# A Three-Helix Minibinder Against Odorant-Binding Protein 56g

Target, odorant-binding protein 56g (melanogaster group): MRATFALTLLLGCLSGILAQQANIDSSVSKELVTDCLKENGVTPQDLADLQSGKVKAEDAKDNVKCSSQCILVKSGFMDSTGKLLTDKIKSYYANSNFKDVIEKDLDRCSAVKGANACDTAFKILSCFQAAN
Starting binder, a minibinder of 77 residues: DSLIKEAKNRIKEMISKLKKRKDKNEEIKAMIEILEEMLEELEEIEEEEEDEEEDEEEEELLKLTWYILMMFPFLLN

In silico complex, binder last:
Amino acid sequence: MRATFALTLLLGCLSGILAQQANIDSSVSKELVTDCLKENGVTPQDLADLQSGKVKAEDAKDNVKCSSQCILVKSGFMDSTGKLLTDKIKSYYANSNFKDVIEKDLDRCSAVKGANACDTAFKILSCFQAAN
Amino acid sequence: DSLIKEAKNRIKEMISKLKKRKDKNEEIKAMIEILEEMLEELEEIEEEEEDEEEDEEEEELLKLTWYILMMFPFLLN
């Protein structure tokens, strides 16, 4: 089960209490995520199709990919060119119960690159979700 | 809405699978709590019978729910 960095984003997004218990500085919120989805015109069906496998990750629409970059940039984890800011991420989780697992995920996935910043952001998040 | 009911069914299935795991650690417990909170929010939406004023907040919650479900790859198998 390998979604530890993705899980910390969800903790900050969904429950400040759980984020505080894990010593996560909550830079991600429900509003940040929904604002990014709205800005990029993402629909519930777009996301359901990806979740079910009807649309494969490599065939994801640009609106989903760019919403992923929007989330990472606004949380302070990625710059506008699609470069992951690993020092900032490590700082946010320096005292977290998940620190060591997050650092391993960053080591594995931070060098992933795509065709552009949006594609890079989506591929990095997909790397965090993969069993590799 | 069929997407709301589908999301609820997926969340219930995920909760059931996670509760049956023998290796329950802090990650598993946190995932269960996140999923239970999401399920409660979706149930509240279903209780508020739709009126002619479709609520933008309800669509935002549905988008958020499906984005979170997309982010849980361990449940795609």

Everything said here about structure and binding was computed, not measured. Odorant-binding proteins are generally secreted, so the target's hydrophobic first stretch, which resembles a signal peptide, may be absent from the mature protein.

In the starting model, the binder's helix 3 lay against a largely hydrophobic target surface. Its Trp66 met the target's Leu47, Ala48 and Gln51, while Tyr67 covered Val33, Leu37, Leu47 and Ile71 and hydrogen-bonded to Ser68. Charge framed this core: binder Glu41 and Glu56 formed salt bridges with target Lys30 and Lys38. Helix 2 reached the target's N-terminal segment, where Glu27 hydrogen-bonded to Thr4 and touched Leu7 and Phe98.

1. It was through p.Lys63Met + p.Trp66Thr + p.Tyr67Trp, all in helix 3, that the binder was modified, and its predicted affinity for the target fell sharply. The incumbent stayed. Met63 kept Leu37 and Pro44 but lost Thr43 and the hydrogen bond to the backbone of Val42. Thr66 lost Gln51, and Trp67 kept its hydrophobic neighbors but not the bond to Ser68. The lost polar contacts probably mattered, though the three changes cannot be separated.

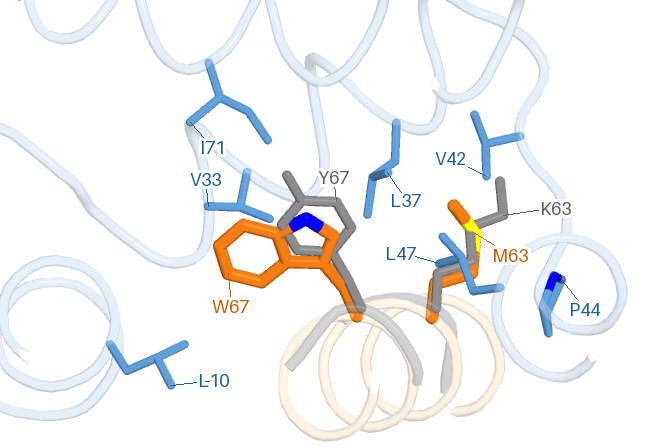
Close-up of p.Tyr67Trp and p.Lys63Met, old side chains gray and new ones orange, with the target's Leu10, Val33, Leu37, Val42, Pro44, Leu47 and Ile71 in blue. Only one of the repeated predictions is pictured each time, with dashes for its possible hydrogen bonds; only those that persist from model to model count as bonds in the text.

2. Predicted binding strength for the p.Arg21Asn + p.Met31Ser + p.Glu56Asn variant seemed far lower than for the incumbent, which was kept. Arg21, in a loop, had made only slight contact with target Met1; Met31, in helix 2, had covered Leu7; and Glu56, in helix 3, had paired with Lys38. The variant's placement was too uncertain to read new contacts. Neutral asparagine cannot form a salt bridge, a likely part of the loss.

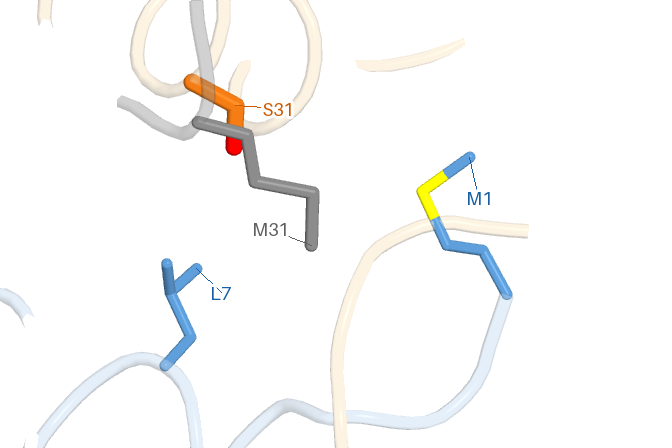
Close-up of p.Met31Ser, laid onto the earlier design's pose, with the target's Met1 and Leu7.

3. What the p.Leu18Val + p.Glu59Gly + p.Leu69Phe variant did to predicted binding, relative to the incumbent, was reduce it greatly. The incumbent remained. Leu18, in helix 1, had no steady target contact; in helix 3, Glu59 had rested on Pro44 and Leu69 on Gln51. The model gave no dependable new interface. Glycine tends to loosen helices, so Glu59Gly may have contributed, but no single mutation can be blamed.

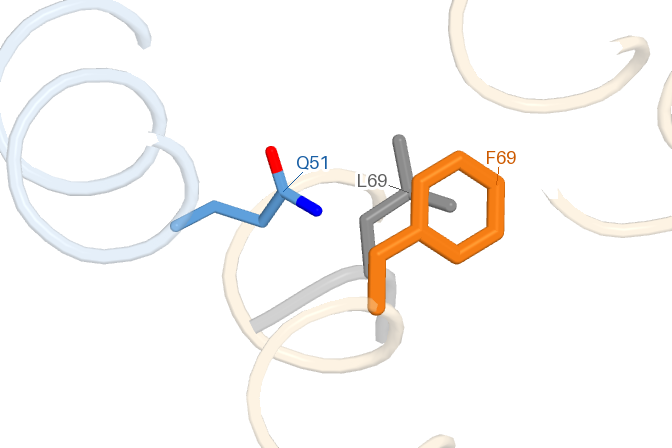
Close-up of p.Leu69Phe, laid onto the earlier design's pose, with the target's Gln51.

4. It was through p.Leu3Lys + p.Arg21Lys + p.Glu27Phe that the binder was modified, and its predicted affinity for the target dropped steeply. The incumbent was retained. Leu3, in helix 1, had covered Pro44 and Gln45, Arg21 had made its slight contact with Met1, and Glu27 had bonded to Thr4 beside Leu7 and Phe98. The new contacts could not be modelled reliably. Phenylalanine's side chain cannot hydrogen-bond to Thr4 as glutamate did, which may explain some of the drop.

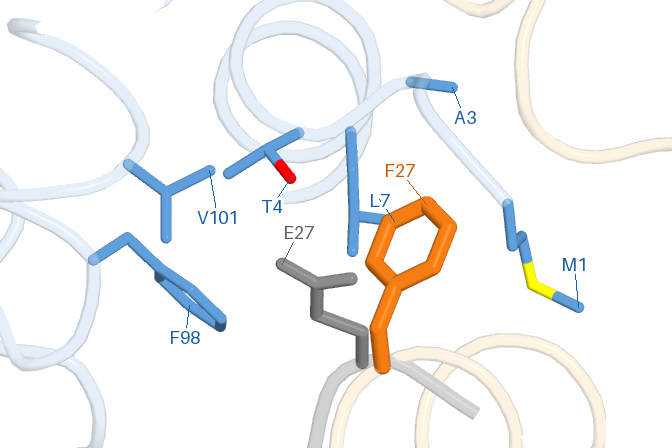
Close-up of p.Glu27Phe, laid onto the earlier design's pose, with the target's Met1, Ala3, Thr4, Leu7, Phe98 and Val101.

5. Predicted binding strength for the p.Glu60Lys + p.Lys63Leu variant seemed higher than for the incumbent, and it became the new incumbent. Both positions are in helix 3. Leu63 gave up Leu37 and the hydrogen bond to Val42's backbone, but packed against Val42, Thr43 and Pro44. An uncharged side chain probably suits that patch. Lys60 kept Thr34 and added Lys38, a neighbor of like charge, so its contacts do not explain what it contributed.

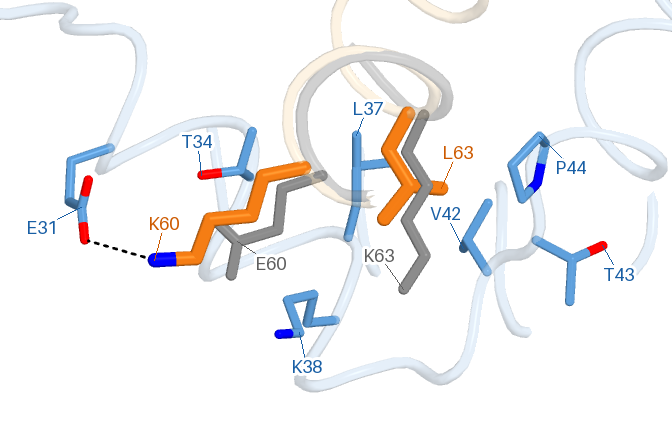
Close-up of p.Lys63Leu and p.Glu60Lys with the target's Glu31, Thr34, Leu37, Lys38, Val42, Thr43 and Pro44.

6. What the p.Leu64Tyr + p.Leu75Lys + p.Asn77Gln variant did to predicted binding, relative to the incumbent, was improve it. It was carried forward. In helix 3, Tyr64 kept the contacts of Leu64 with Lys30 and Val33; its larger aromatic ring may cover them better. In the C-terminal loop, Lys75 touched Met1 and Ala131 only lightly where Leu75 had packed on Met1, and residue 77 had no steady contact before or after. The pose also shifted, so credit stays shared.

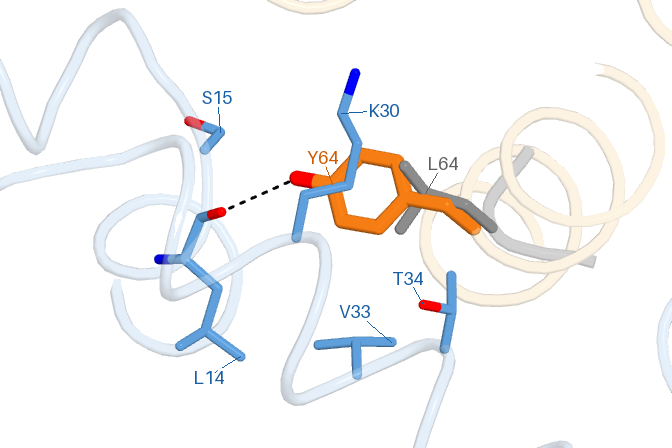
Close-up of p.Leu64Tyr with the target's Leu14, Ser15, Lys30, Val33 and Thr34.

7. It was through p.Trp66Met + p.Tyr67Val that the binder was modified, and its predicted affinity for the target fell a long way. The incumbent stood. Trp66 had covered Leu47, Ala48 and Gln51; Tyr67 had spanned Leu11, Val33, Leu37, Leu47 and Ile71 while bonding to Ser68. No trustworthy replacement contacts emerged. The pair removed two aromatic rings and a hydroxyl from the center of helix 3, a plausible cause.

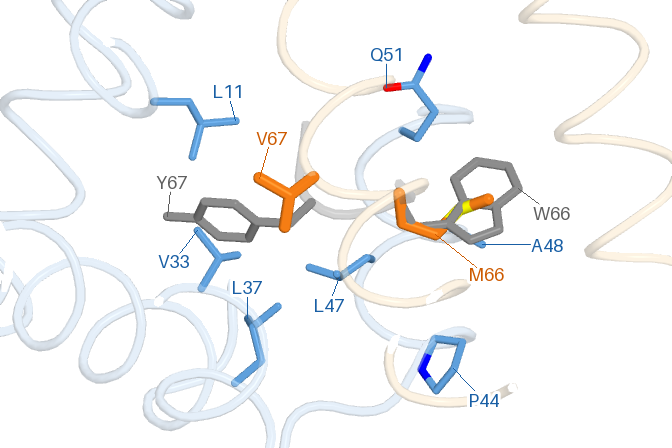
Close-up of p.Tyr67Val and p.Trp66Met with the target's Leu11, Val33, Leu37, Pro44, Leu47, Ala48 and Gln51.

8. Predicted binding strength for the p.Arg21Lys + p.Glu26Tyr + p.Tyr67Glu variant seemed far lower than for the incumbent, which held its place. Arg21 had scarcely met Met1, and Glu26, in helix 2, had lain against Phe98. Tyr67 again had the most to lose, and the variant settled into no reliable pose. A negative charge among Val33, Leu37, Leu47 and Ile71 would be poorly accommodated, which probably weighed heavily.

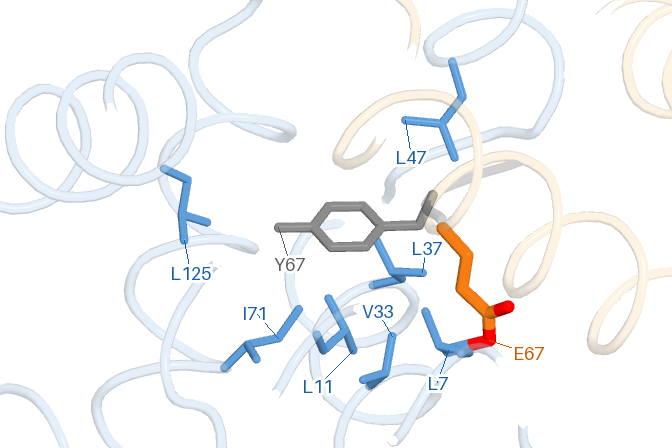
Close-up of p.Tyr67Glu with the target's Leu7, Leu11, Val33, Leu37, Leu47, Ile71 and Leu125.

9. What the p.Leu3Met + p.Arg10Ile + p.Glu26Ile variant did to predicted binding, relative to the incumbent, was essentially nothing. The incumbent was not replaced. Met3 kept Pro44 and Gln45, as one hydrophobic side chain stood in for another. Ile10, in helix 1, kept only a light touch on Gln51, while Ile26 held Phe98 and added Asn97. Small gains and losses may have balanced.

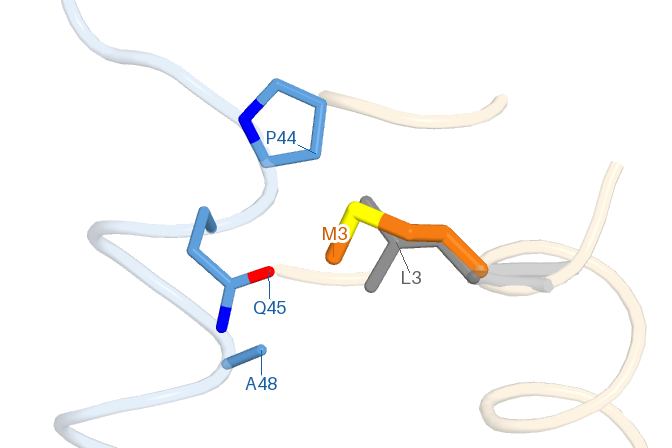
Close-up of p.Leu3Met with the target's Pro44, Gln45 and Ala48.

10. It was through p.Glu59Val + p.Phe72Leu + p.Pro73Leu that the binder was modified, and its predicted affinity for the target fell greatly. The incumbent remained. Glu59 had only brushed Lys38. In the loop after helix 3, Phe72 had packed on Thr8, with its backbone hydrogen-bonded to Gln129, and Pro73 had met Thr4. The variant's pose was unreliable, and these modest contacts do not explain so large a fall.

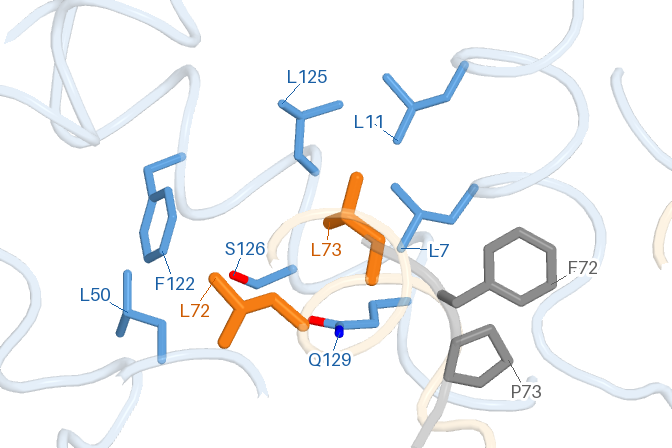
Close-up of p.Phe72Leu and p.Pro73Leu, laid onto the earlier design's pose, with the target's Leu7, Leu11, Leu50, Phe122, Leu125, Ser126 and Gln129.

11. Predicted binding strength for the p.Glu27Lys + p.Glu41Asn + p.Phe72Val variant seemed lower than for the incumbent, which was kept. Lys27 lost Phe98 and retained only a faint contact with Val101. Asn41, in helix 2, lost the salt bridge to Lys30, as expected for a neutral side chain. Val72 kept its backbone bond to Gln129 but lost Thr8. The pose shifted as well, so the blame cannot be divided.

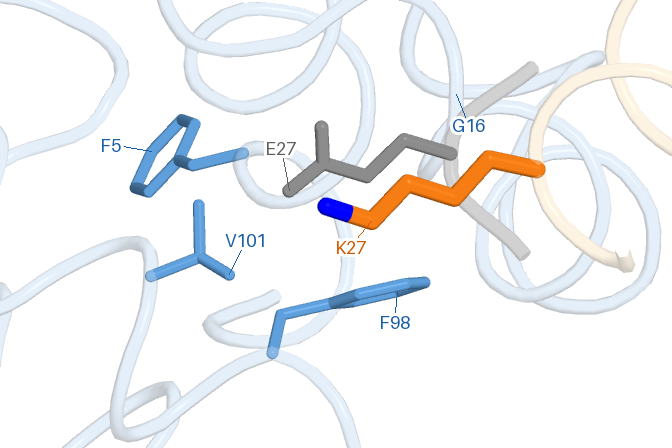
Close-up of p.Glu27Lys with the target's Phe5, Gly16, Phe98 and Val101.

12. What the p.Leu3Met + p.Trp66His + p.Ile68Glu variant did to predicted binding, relative to the incumbent, was reduce it severely. The incumbent stayed. Leu3Met had been tolerated in round 9, in other company, so suspicion falls on the helix 3 changes. Trp66 had covered Leu47, Ala48 and Gln51, and Ile68 had met Leu11, where a charged glutamate would probably fit badly. No dependable new contacts were modelled.

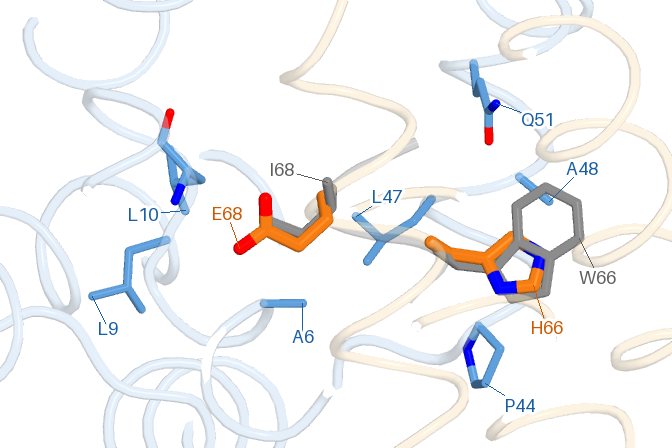
Close-up of p.Trp66His and p.Ile68Glu with the target's Ala6, Leu9, Leu10, Pro44, Leu47, Ala48 and Gln51.

13. It was through p.Met14Asp + p.Glu41Gln + p.Lys75Arg that the binder was modified, and its predicted affinity for the target fell. The incumbent was retained. Asp14, in helix 1, lost a faint contact with Gln51, and Arg75 lost equally faint ones with Met1 and Ala131. Gln41 only grazed Lys30; without a negative charge the salt bridge was gone, probably the most telling loss.

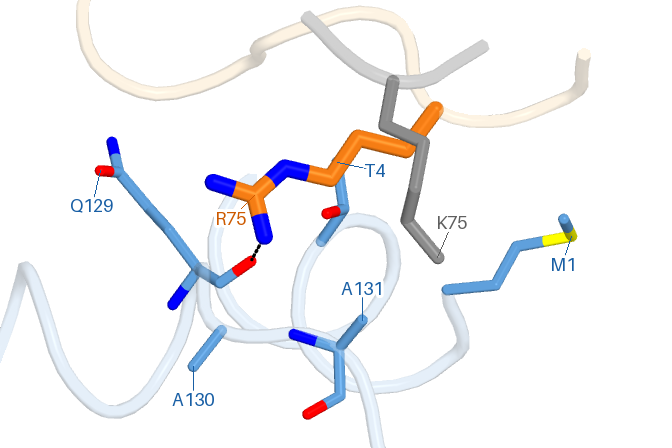
Close-up of p.Lys75Arg with the target's Met1, Thr4, Gln129, Ala130 and Ala131.

14. Predicted binding strength for the p.Arg21Gly + p.Ile68Met + p.Phe74Lys variant seemed higher than for the incumbent, and it took over that role. Gly21 gave up a marginal contact with Met1, and Met68 exchanged Leu11 for a light touch on Leu14. In the C-terminal loop, Phe74 had only grazed Gln51, whereas Lys74 packed on Gln129 and formed a backbone-to-backbone hydrogen bond with it. That new anchor may account for the gain, though the mutations were not tested apart.

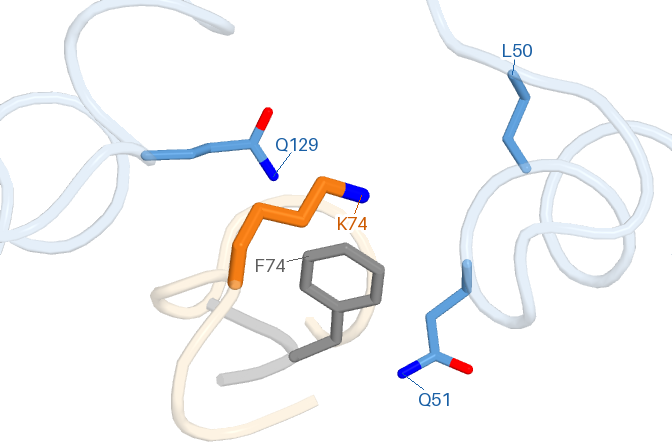
Close-up of p.Phe74Lys with the target's Leu50, Gln51 and Gln129.

15. What the p.Glu26Ile + p.Leu63Glu + p.Leu69Glu variant did to predicted binding, relative to the incumbent, was reduce it drastically. The incumbent held. Glu26 had packed on Phe98, Leu69 on Gln51, and Leu63 on Leu37, Lys38, Thr43 and Pro44. No reliable pose followed. Ile26 had been tolerated in round 9, so the new glutamates are likelier culprits; charge at position 63 would sit poorly against Leu37 and Pro44, despite nearby Lys38.

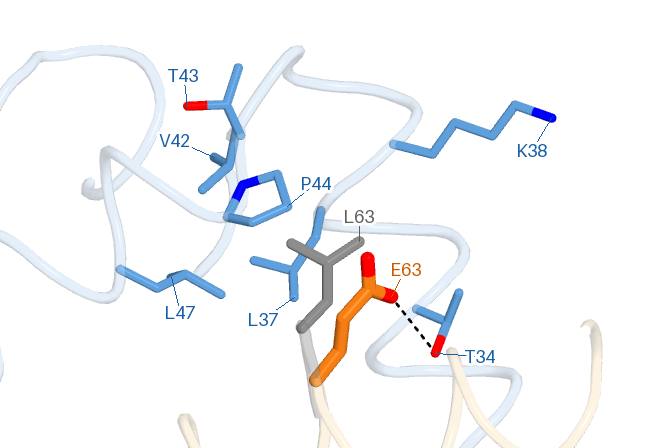
Close-up of p.Leu63Glu with the target's Thr34, Leu37, Lys38, Val42, Thr43, Pro44 and Leu47.

16. It was through p.Glu27Ile + p.Leu62Thr + p.Leu63Phe that the binder was modified, and its predicted affinity for the target fell far. The incumbent was kept. Ile27 held Phe98 but lost Met1, Ala3 and Val101. Thr62, in helix 3, barely met Pro44 and Gln51, where Leu62 had packed on Pro44. Phe63 kept Leu37 and gained Leu47 but lost Lys38, Thr43 and Pro44. The bulkier ring may have fitted poorly, and the whole pose shifted.

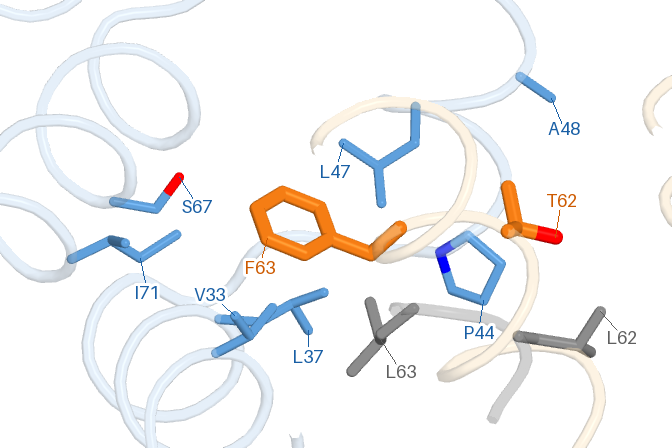
Close-up of p.Leu63Phe and p.Leu62Thr with the target's Val33, Leu37, Pro44, Leu47, Ala48, Ser67 and Ile71.

The best design overall was the incumbent from round 14, which combined the mutations of rounds 5, 6 and 14. Its predicted binding was far better than that of the starting design.

Final binder: DSLIKEAKNRIKEMISKLKKGKDKNEEIKAMIEILEEMLEELEEIEEEEEDEEEDEEEEKLLLYTWYMLMMFPKKLQ

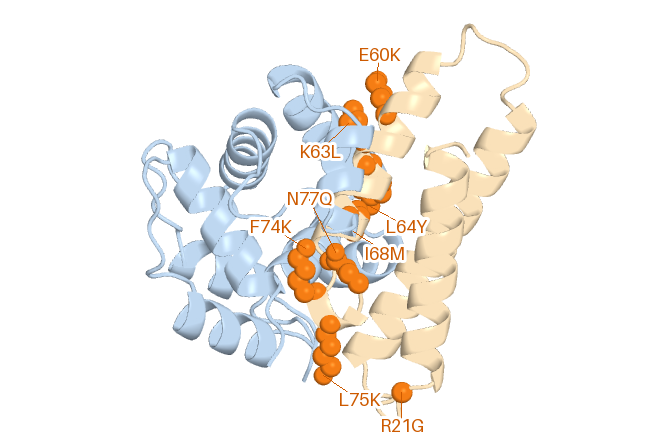
The whole final complex, target pale blue and binder pale orange, with the side chains that differ from the start as orange spheres.

The predictions favor a binder whose third helix carries the interface. Trp66 and Tyr67 are its center: every replacement tried at either came with a large predicted loss, always in company, so large aromatic side chains, with a hydroxyl at 67 for the target's Ser68, are the safest choice. Position 63 favors leucine against Leu37, Thr43 and Pro44; methionine, phenylalanine and glutamate all appeared in much weaker variants. Tyrosine at 64 and lysine at 60 came with gains, and in the final model Lys60 pairs with the target's Glu31.

Around this core, the target's Lys30 and Lys38 call for acidic partners. Both neutral replacements of Glu41 accompanied losses, as did the one tried at Glu56. Glu27 is also best kept, since phenylalanine, lysine and isoleucine all appeared in weaker variants. Position 3 wants a hydrophobic side chain, either leucine or methionine, and position 26 seems more forgiving. At the C-terminal end, Lys74 beside the target's Gln129 looks useful. What to avoid is charge pressed against the hydrophobic surface, or loss of the central rings. Because mutations were nearly always grouped, each of these preferences remains provisional.